The binder covered a patch of a relaxase/mobilization nuclease family protein from Cyanophyceae, where strands and loops lay beside helices and nonpolar side chains mingled with polar and charged ones. The binder was a nanobody (VHH) of 122 residues, numbered sequentially here rather than by an antibody scheme.

Target sequence: MIGKIKKGKSFAGLTKYILEKEEAELLCTNLAGETPQDFYRQLAATCQLNPRVESPVSHISLSFAPGERPYQQQLQEIVEGTLLGMGFDNCLYFAATHNDRNHFHLHIAASRINIDGECVSDW

Starting nanobody: QVQLQESGGGLVQAGGSLRLSCAAAGRKIDKFIVGWFRQAPGKEREFVGTMFLNRALAYYADSVKGRFIISRDNAKNTVYLQMNSLKPEDTAVYYCAARDINRILSRGYDYWGQGTQVTVSS

Computed backbone of the complex, before any changes:
């Protein structure tokens, strides 16, 4: 399992990238609603709590070894451990899976601005 | 564990207003994401709106945006849904639901109220 972490500025761009792929499956989220638009609008609303944050978008991607496919509960535990370990307490997020031929990918989109208006530190 | 109870439903004329309450017991609701949902007969349950700790983080379905307002009274451990300019298509059983913001292990909401009926006559 190999992880990448990127900051960004467009919640809409990231959400479209993750969820508009044919193989995308939503895994877990603390967002309300049903559509990608519902998701990125809620994530973007966090910017009102701390407008000084220049790159509020966090994209965490995890790639698994060929043939490795954790069970859904294991994937959810990985999401929890990743978010908590990186200081994303009380942050809005969604996670989805991509099944790319022999490789399984886990994508997490999170706001770096939590519901209290605090920004997750740079890593 | 948190228990939720909706109240304030009833019969109302089109164009009228109602305020629903979602009273919480067992735990303080200030650490939860609270959402409102509704289900009309023969239809799937649909999202209405949600409120986090700050009003800047309220989000509404397009069908109710500008007419419905979610508010919170942490001292009374209660969340409200103010419904204005009601239409016959707003007729449904309304549910409040709560989720711990750090609960990651599932999709959706963990705690649900019993529902309160709202009927909007033309």
């Amino acid at each position: 399992m190999i992880g990448k972490i990127k900051k960004g500025k467009s919640f809409a761009g990231l959400t479209k990238y993750i969820l508009e792929k044919e193989e995308a499956e939503l895994l877990c989220t603390n967002l309300a609603g049903e559509t990608p638009q519902d998701f990125y609008r809620q994530l973007a609303a966090t910017c009102q709590l701390n407008p000084r944050v220049e790159s509020p978008v966090s994209h965490i991607s995890l790639s698994f070894a060929p043939g490795e496919r954790p069970y859904q509960q294991q994937l959810q535990e990985i999401v929890e451990g990743t978010l908590l370990g990186m200081g994303f307490d009380n942050c809005l997020y969604f996670a989805a899976t991509h099944n790319d031929r022999n490789h399984f990918h886990l994508h997490i989109a999170a706001s770096r601005i939590n519901i209290d208006g605090e920004c997750v530190s740079d890593w | 564990q948190v228990q939720l109870q909706e109240s304030g439903g009833g019969l109302v004329q089109a164009g009228g207003s109602l305020r629903l309450s979602c009273a919480a017991a067992g735990r303080k609701i200030d650490k939860f994401i609270v959402g409102w949902f509704r289900q009309a007969p023969g239809k799937e349950r649909e999202f209405v709106g949600t409120m986090f700790l700050n009003r800047a983080l309220a989000y509404y379905a397009d069908s109710v945006k500008g007419r419905f307002i979610i508010s919170r009274d942490n001292a009374k451990n209660t969340v409200y849904l103010q419904m204005n300019s009601l239409k016959p298509e707003d007729t449904a059983v309304y549910y409040c639901a709560a989720r711990d913001i750090n609960r990651i292990l599932s999709r959706g909401y963990d705690y649900w109220g019993q529902g309160t009926q709202v009927t909007v006559s033309s």

All structures and binding effects below were model predictions, and experiments might show otherwise. Each round edited the parent sequence, the best design up to that point, and was judged against it.

## Round 1: position 59

The edit put valine in place of Tyr59, a CDR2 residue that hydrogen-bonded to target Asp38 and lay against Asp38, Arg41 and Gln42. When it was applied, predicted binding went down, and the parent stayed.

No reliable pose emerged. Valine probably lacked the reach and polar tip to engage this helix.

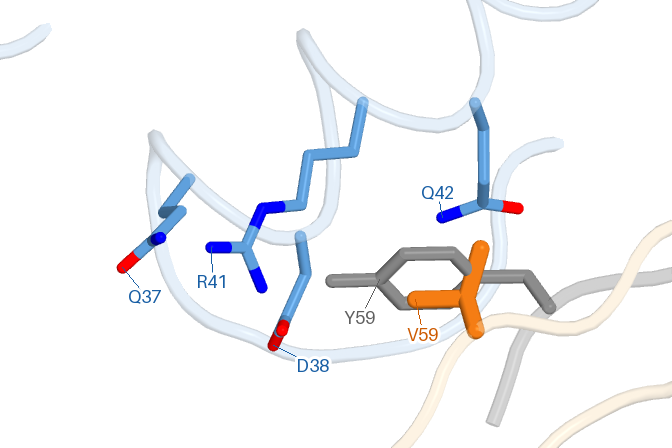
Valine in place of Tyr59 near target Asp38, Arg41 and Gln42, with the old side chain gray, the new one orange and target residues blue. The close-ups each come from a single predicted structure, whose polar contacts are dashed; the text follows the consensus of the predictions, so the two can differ.

## Round 2: positions 57 and 104

Tyrosine went in place of Leu57, which rested on target Ala45, Thr46 and Leu49, and leucine in place of CDR3's Ile104, which touched target Val79, Glu80, Leu83 and Tyr93. Carrying both, the binder was predicted to attach far less firmly, and they were dropped.

The variant could not be placed with confidence, leaving the cause unclear and neither edit singled out.

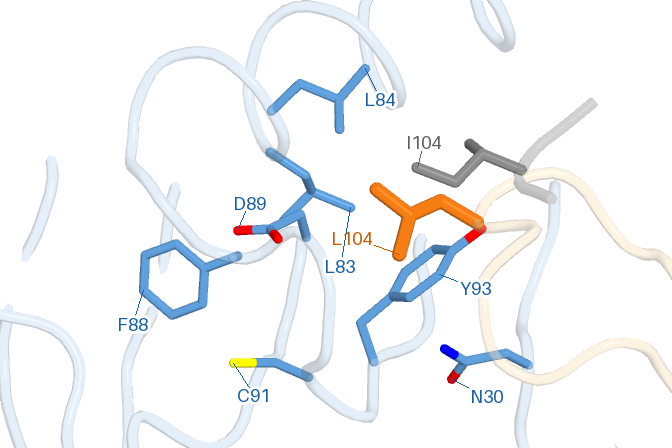
Leucine in place of Ile104 near target Leu83, Phe88 and Tyr93.

## Round 3: positions 59 and 101

This round put phenylalanine in place of Tyr59, the partner of target Asp38, and methionine in place of Ile101. That CDR3 residue touched target Asn90 and Ile115, and its backbone hydrogen-bonded to Asn30. The pair disfavored predicted binding and was discarded.

The pose was uncertain. Losing the hydroxyl that bonded to Asp38 may have mattered, though methionine could equally have been responsible.

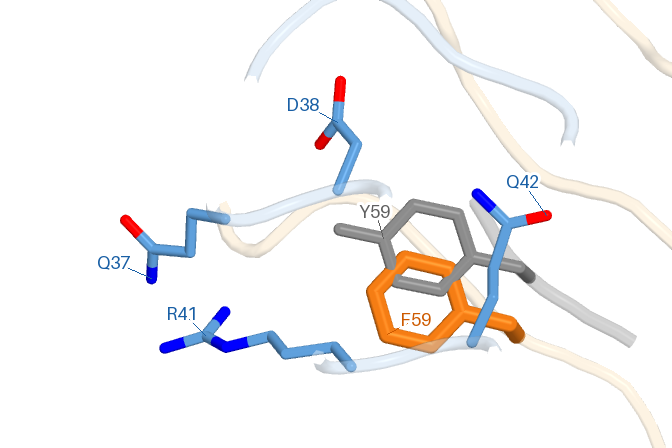
Phenylalanine in place of Tyr59 near target Asp38, Arg41 and Gln42.

## Round 4: positions 104 and 109

Valine went in place of Ile104, beside target Val79, Glu80, Leu83 and Tyr93, and aspartate in place of CDR3's Tyr109, which grazed target Ala32. Predicted binding stayed about flat, so the parent was retained.

Val104 met target Cys28, Gln76, Val79 and Glu80, while Asp109 made no lasting contact. The smaller valine apparently exchanged some neighbors for comparable ones.

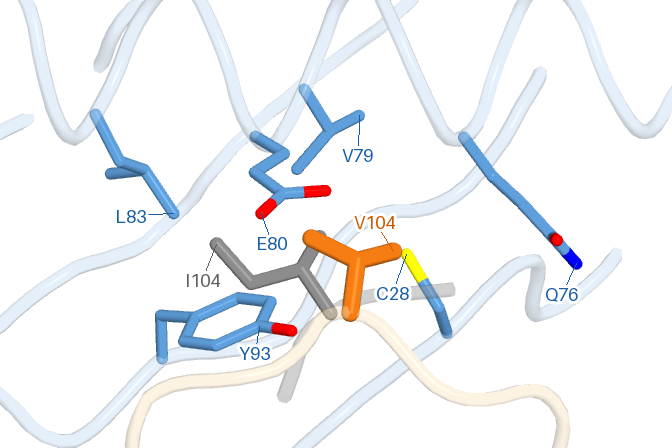
Valine in place of Ile104 near target Cys28, Gln76, Val79 and Glu80.

## Round 5: positions 52 and 104

The edits were tyrosine in place of Phe52, which lay on target Leu92 from CDR2, and arginine in place of Ile104, near target Glu80 and Leu83. Carrying them, the binder was expected to attach more firmly, and it became the parent sequence.

Tyr52 kept Leu92 and hydrogen-bonded to target Gln42. Arg104 lay along target Glu80, Leu83 and Tyr93 and bonded to the backbone of Phe88. Each added a polar tip while preserving packing, a plausible source of their joint gain.

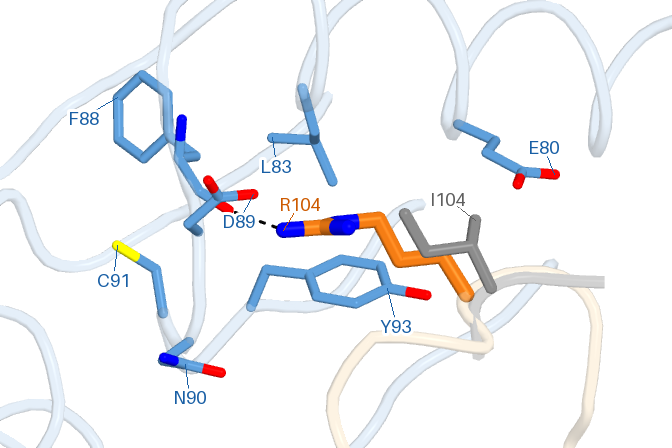
Arginine in place of Ile104 near target Glu80, Leu83, Phe88 and Tyr93.

## Round 6: positions 52 and 109

Tryptophan went in place of Tyr52, which engaged target Gln42 and Leu92, and isoleucine in place of Tyr109, at the fringe of target Ala32. Together they strongly disfavored predicted binding and were rejected.

No dependable pose was found. The larger ring may have crowded the space beside Leu92, but it was not tested alone.

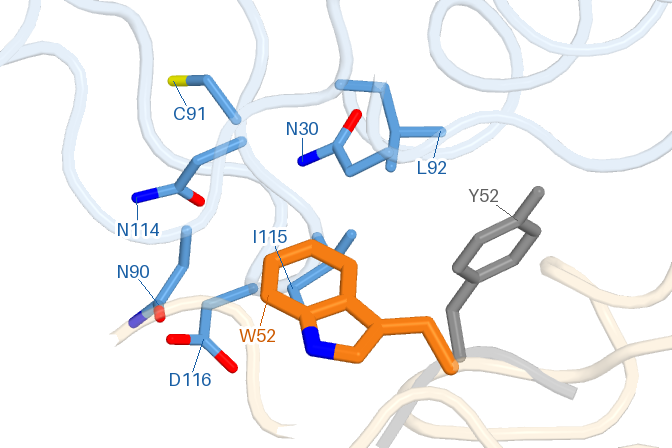
Tryptophan in place of Tyr52, overlaid on the parent's pose near target Asn30, Leu92 and Ile115.

## Round 7: positions 50 and 59

This round put lysine in place of CDR2's Thr50, which touched target Ala32, and aspartate in place of Tyr59, on the target helix bearing Asp38. Predicted binding fell steeply, and the parent stood.

The complex was again uncertain. Aspartate might have repelled Asp38, and lysine might have been too long for threonine's space.

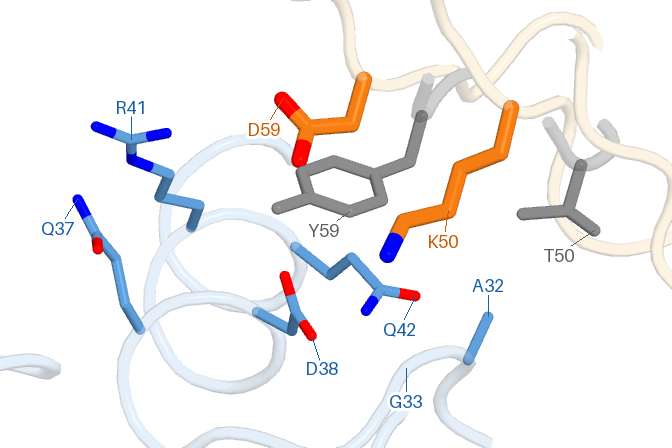
Aspartate in place of Tyr59 and lysine in place of Thr50, near target Ala32, Asp38 and Arg41.

## Round 8: positions 53 and 107

Phenylalanine went in place of CDR2's Leu53, which contacted target Ile115, and isoleucine in place of CDR3's Arg107, which brushed target Leu27 and Thr29. The resulting binder was predicted to attach less firmly and was set aside.

Phe53 still met Ile115, and Ile107 rested on target Leu26. These contacts did not explain the decline.

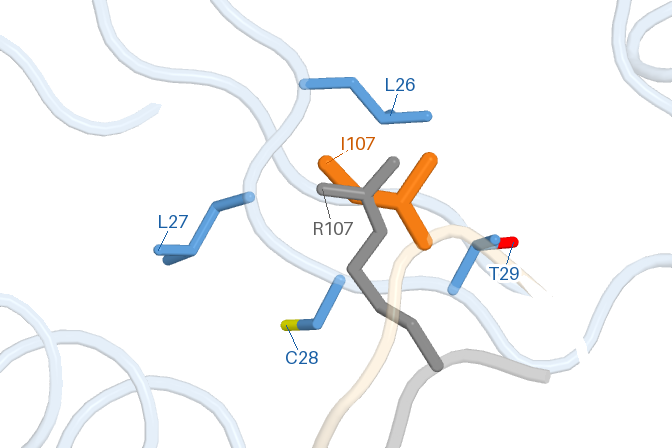
Isoleucine in place of Arg107 near target Leu26, Leu27 and Thr29.

## Round 9: positions 57, 99 and 107

Tyrosine went in place of Leu57, on target Ala45, Thr46 and Leu49. In CDR3, lysine went in place of Arg99, which touched target Asn30 and bonded to the Thr29 backbone, and proline in place of Arg107, loosely near that same strand. The combination favored predicted binding and was carried forward.

The pose shifted. Tyr57 met target Ala45, Leu49 and Ile115, Lys99 bonded to the backbone of target Leu31, and Pro107 lay on target Leu26. Framework Phe37 gained target Gly33 and Glu34, while the binder's Tyr59 lost Asp38 and its Leu53 lost Ile115. Proline may have stiffened the loop, though no edit could be credited separately. Tyr57 had also appeared in round 2, so its value probably depended on the surrounding sequence.

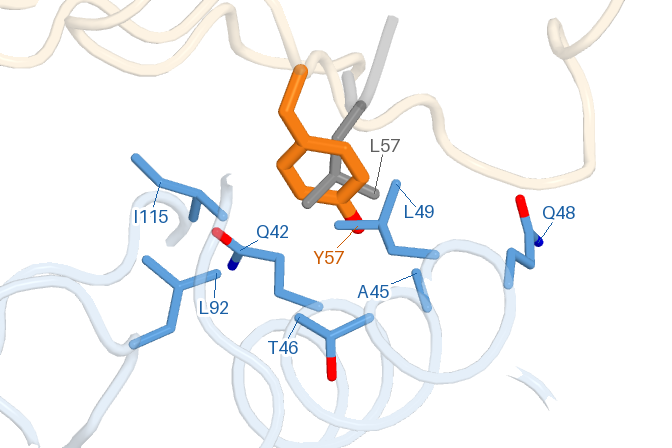
Tyrosine in place of Leu57 near target Ala45, Leu49 and Ile115.

## Round 10: position 109

The edit put methionine in place of Tyr109, which now lay on target Ala32 and Gly33 and hydrogen-bonded to the Gly33 backbone. Predicted binding went up, and methionine joined the parent sequence.

Met109 touched only Ala32, and the binder's Lys99 lost its bond to target Leu31. The contacts alone did not account for the gain; a flexible side chain perhaps fitted this loop more easily.

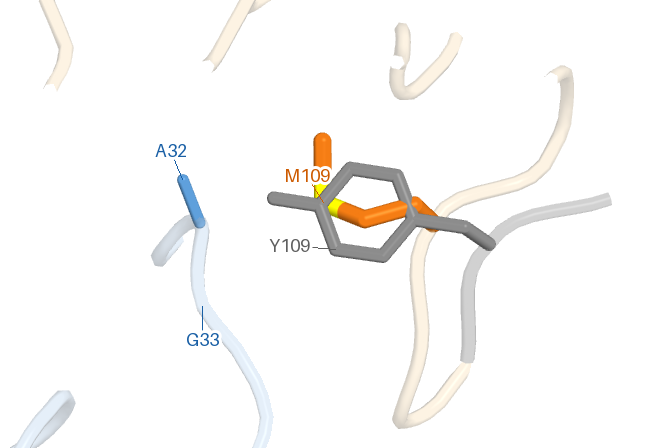
Methionine in place of Tyr109 near target Ala32 and Gly33.

## Round 11: positions 54, 57 and 99

Arginine went in place of CDR2's Asn54, which hydrogen-bonded to target Asp116 and the Ile115 backbone. Leucine went in place of Tyr57, by now bonded to the backbone of target Gln42 and touching Ala45, Thr46, Leu49 and Leu92. Glutamate went in place of Lys99, which engaged target Thr29 and Asn30. Carrying these, the binder was expected to attach far less firmly, and none was kept.

The pose moved. Arg54 formed a salt bridge with Asp116, Leu57 still lay on the helix, and Glu99 touched only Asn30, but their predecessors' bonds to the target backbone vanished. Framework Phe37 and Arg45 also lost target Glu34. These losses apparently outweighed the gains, which included restored links to target Asp38 and Arg41.

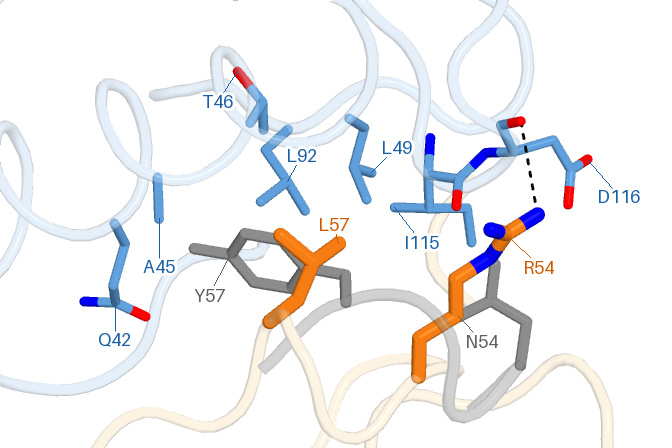
Leucine in place of Tyr57 and arginine in place of Asn54, near target Ala45, Leu49, Ile115 and Asp116.

## Round 12: positions 101 and 103

Leucine went in place of Ile101 and glycine in place of Arg103, CDR3 residues that had no persistent target contact in this parent. The pair favored predicted binding and was adopted.

Leu101 met target Asn30, which the binder's Ile33 left, and Gly103 made no steady contact. The binder's Leu105 gained a backbone-to-backbone hydrogen bond with target Thr29, suggesting that the edits let the loop settle against the strand.

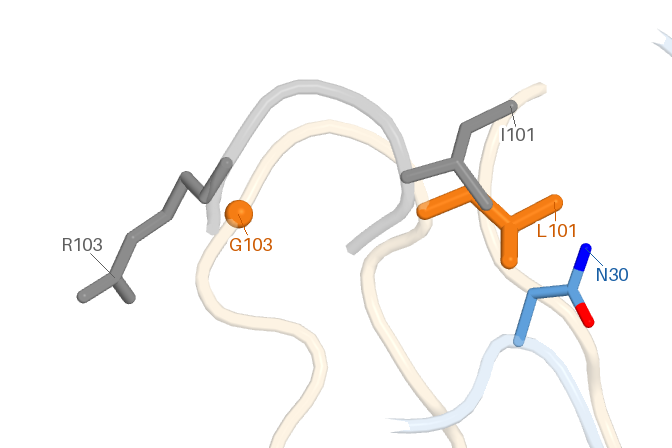
Leucine in place of Ile101 and glycine in place of Arg103, with target Asn30.

## Round 13: position 57

The edit put aspartate in place of Tyr57, which bonded to the backbone of target Gln42 and also covered Ala45, Thr46, Leu49 and Leu92. Predicted binding dropped sharply, and tyrosine remained.

No trustworthy pose resulted. A short, charged side chain was probably ill suited to a largely nonpolar patch that both leucine and tyrosine had covered.

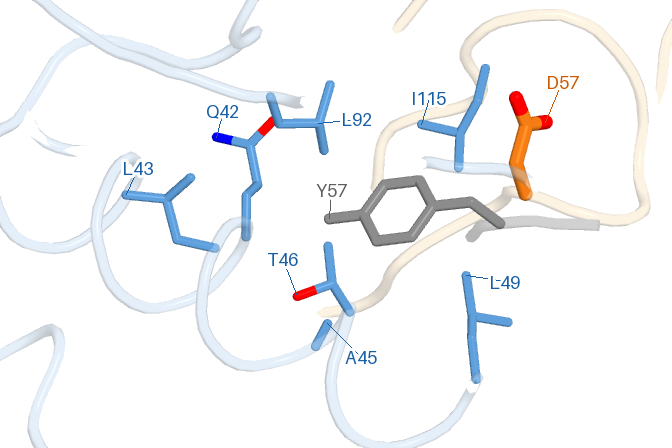
Aspartate in place of Tyr57, overlaid on the parent's pose near target Gln42, Ala45, Leu49 and Leu92.

## Round 14: position 99

Phenylalanine went in place of Lys99, which lay against target Thr29 and Asn30. Carrying it, the binder was predicted to attach much less firmly, and the edit was dropped.

The binding geometry was unresolved. This polar site likely suited a long, flexible, positive side chain better than a rigid ring.

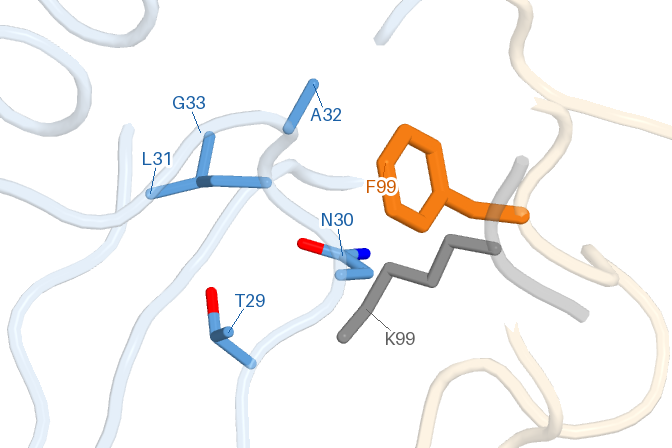
Phenylalanine in place of Lys99 near target Thr29, Asn30 and Leu31.

## Round 15: positions 105 and 107

Phenylalanine went in place of Leu105, whose backbone paired with target Thr29, and leucine in place of Pro107, which rested on target Leu26, Leu27 and Cys28. The edits disfavored predicted binding and were not retained.

Phe105 met target Gln72 and Gln76 instead of Thr29, and Leu107 touched target Leu26, Glu34, Thr35 and Phe39. The binder's Asn54 lost target Ile115 and Asp116. The new packing seemingly failed to repay the lost hydrogen bonds.

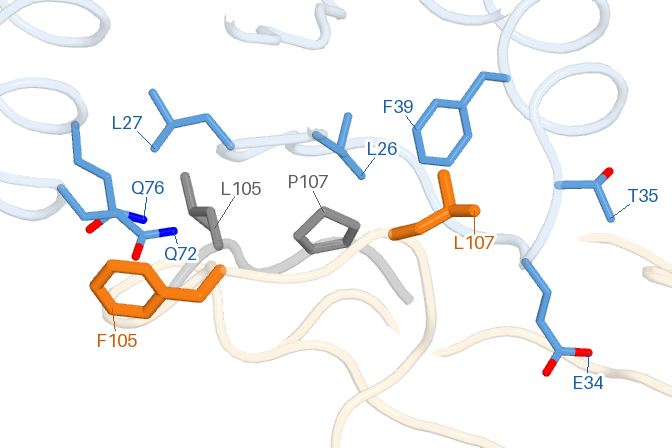
Leucine in place of Pro107 and phenylalanine in place of Leu105, near target Leu26, Phe39, Gln72 and Gln76.

## The resulting design and its interface

The best design came from round 12, with a confidently modelled interface and far better predicted binding than the start. It carried the edits Tyr52, Tyr57, Lys99, Leu101, Gly103, Arg104, Pro107 and Met109.

Final sequence: QVQLQESGGGLVQAGGSLRLSCAAAGRKIDKFIVGWFRQAPGKEREFVGTMYLNRAYAYYADSVKGRFIISRDNAKNTVYLQMNSLKPEDTAVYYCAAKDLNGRLSPGMDYWGQGTQVTVSS

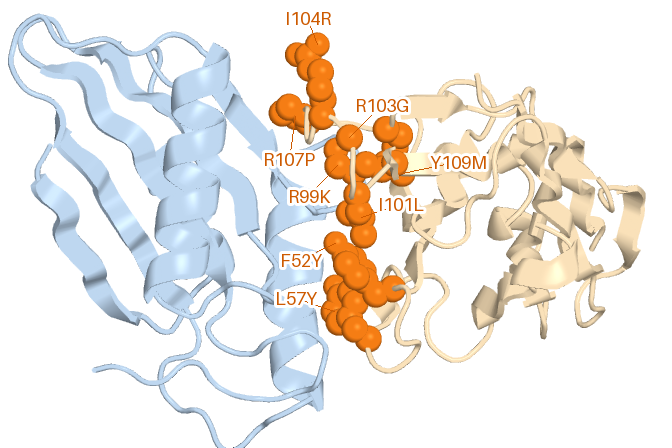
The final complex, with the target pale blue, the binder pale orange and side chains that differ from the start as orange spheres.

Against the target's helix from Arg41 to Leu49, the predictions favored tyrosines at binder positions 57 and 59. Nearby, they favored Tyr52 against target Leu92 and Ile115, and Asn54 bonding to target Ile115 and Asp116. Along the target's Leu26 to Asn30, they favored flexible, positive Lys99, nonpolar Leu101, compact Pro107 and backbone pairing through Leu105. The target's loop from Ala32 to Glu34 was held by the binder's small Thr50, flexible Met109 and framework Phe37, Phe47 and Trp112, with Arg45 supplying a salt bridge to Glu34.

The clearest edits to avoid, each predicted to be harmful alone, were aspartate at 57, valine at 59 and phenylalanine at 99. Tryptophan at 52, lysine at 50 and edits that cost hydrogen bonds to the target backbone in exchange for bulk were also suspect, although that evidence came only from combinations.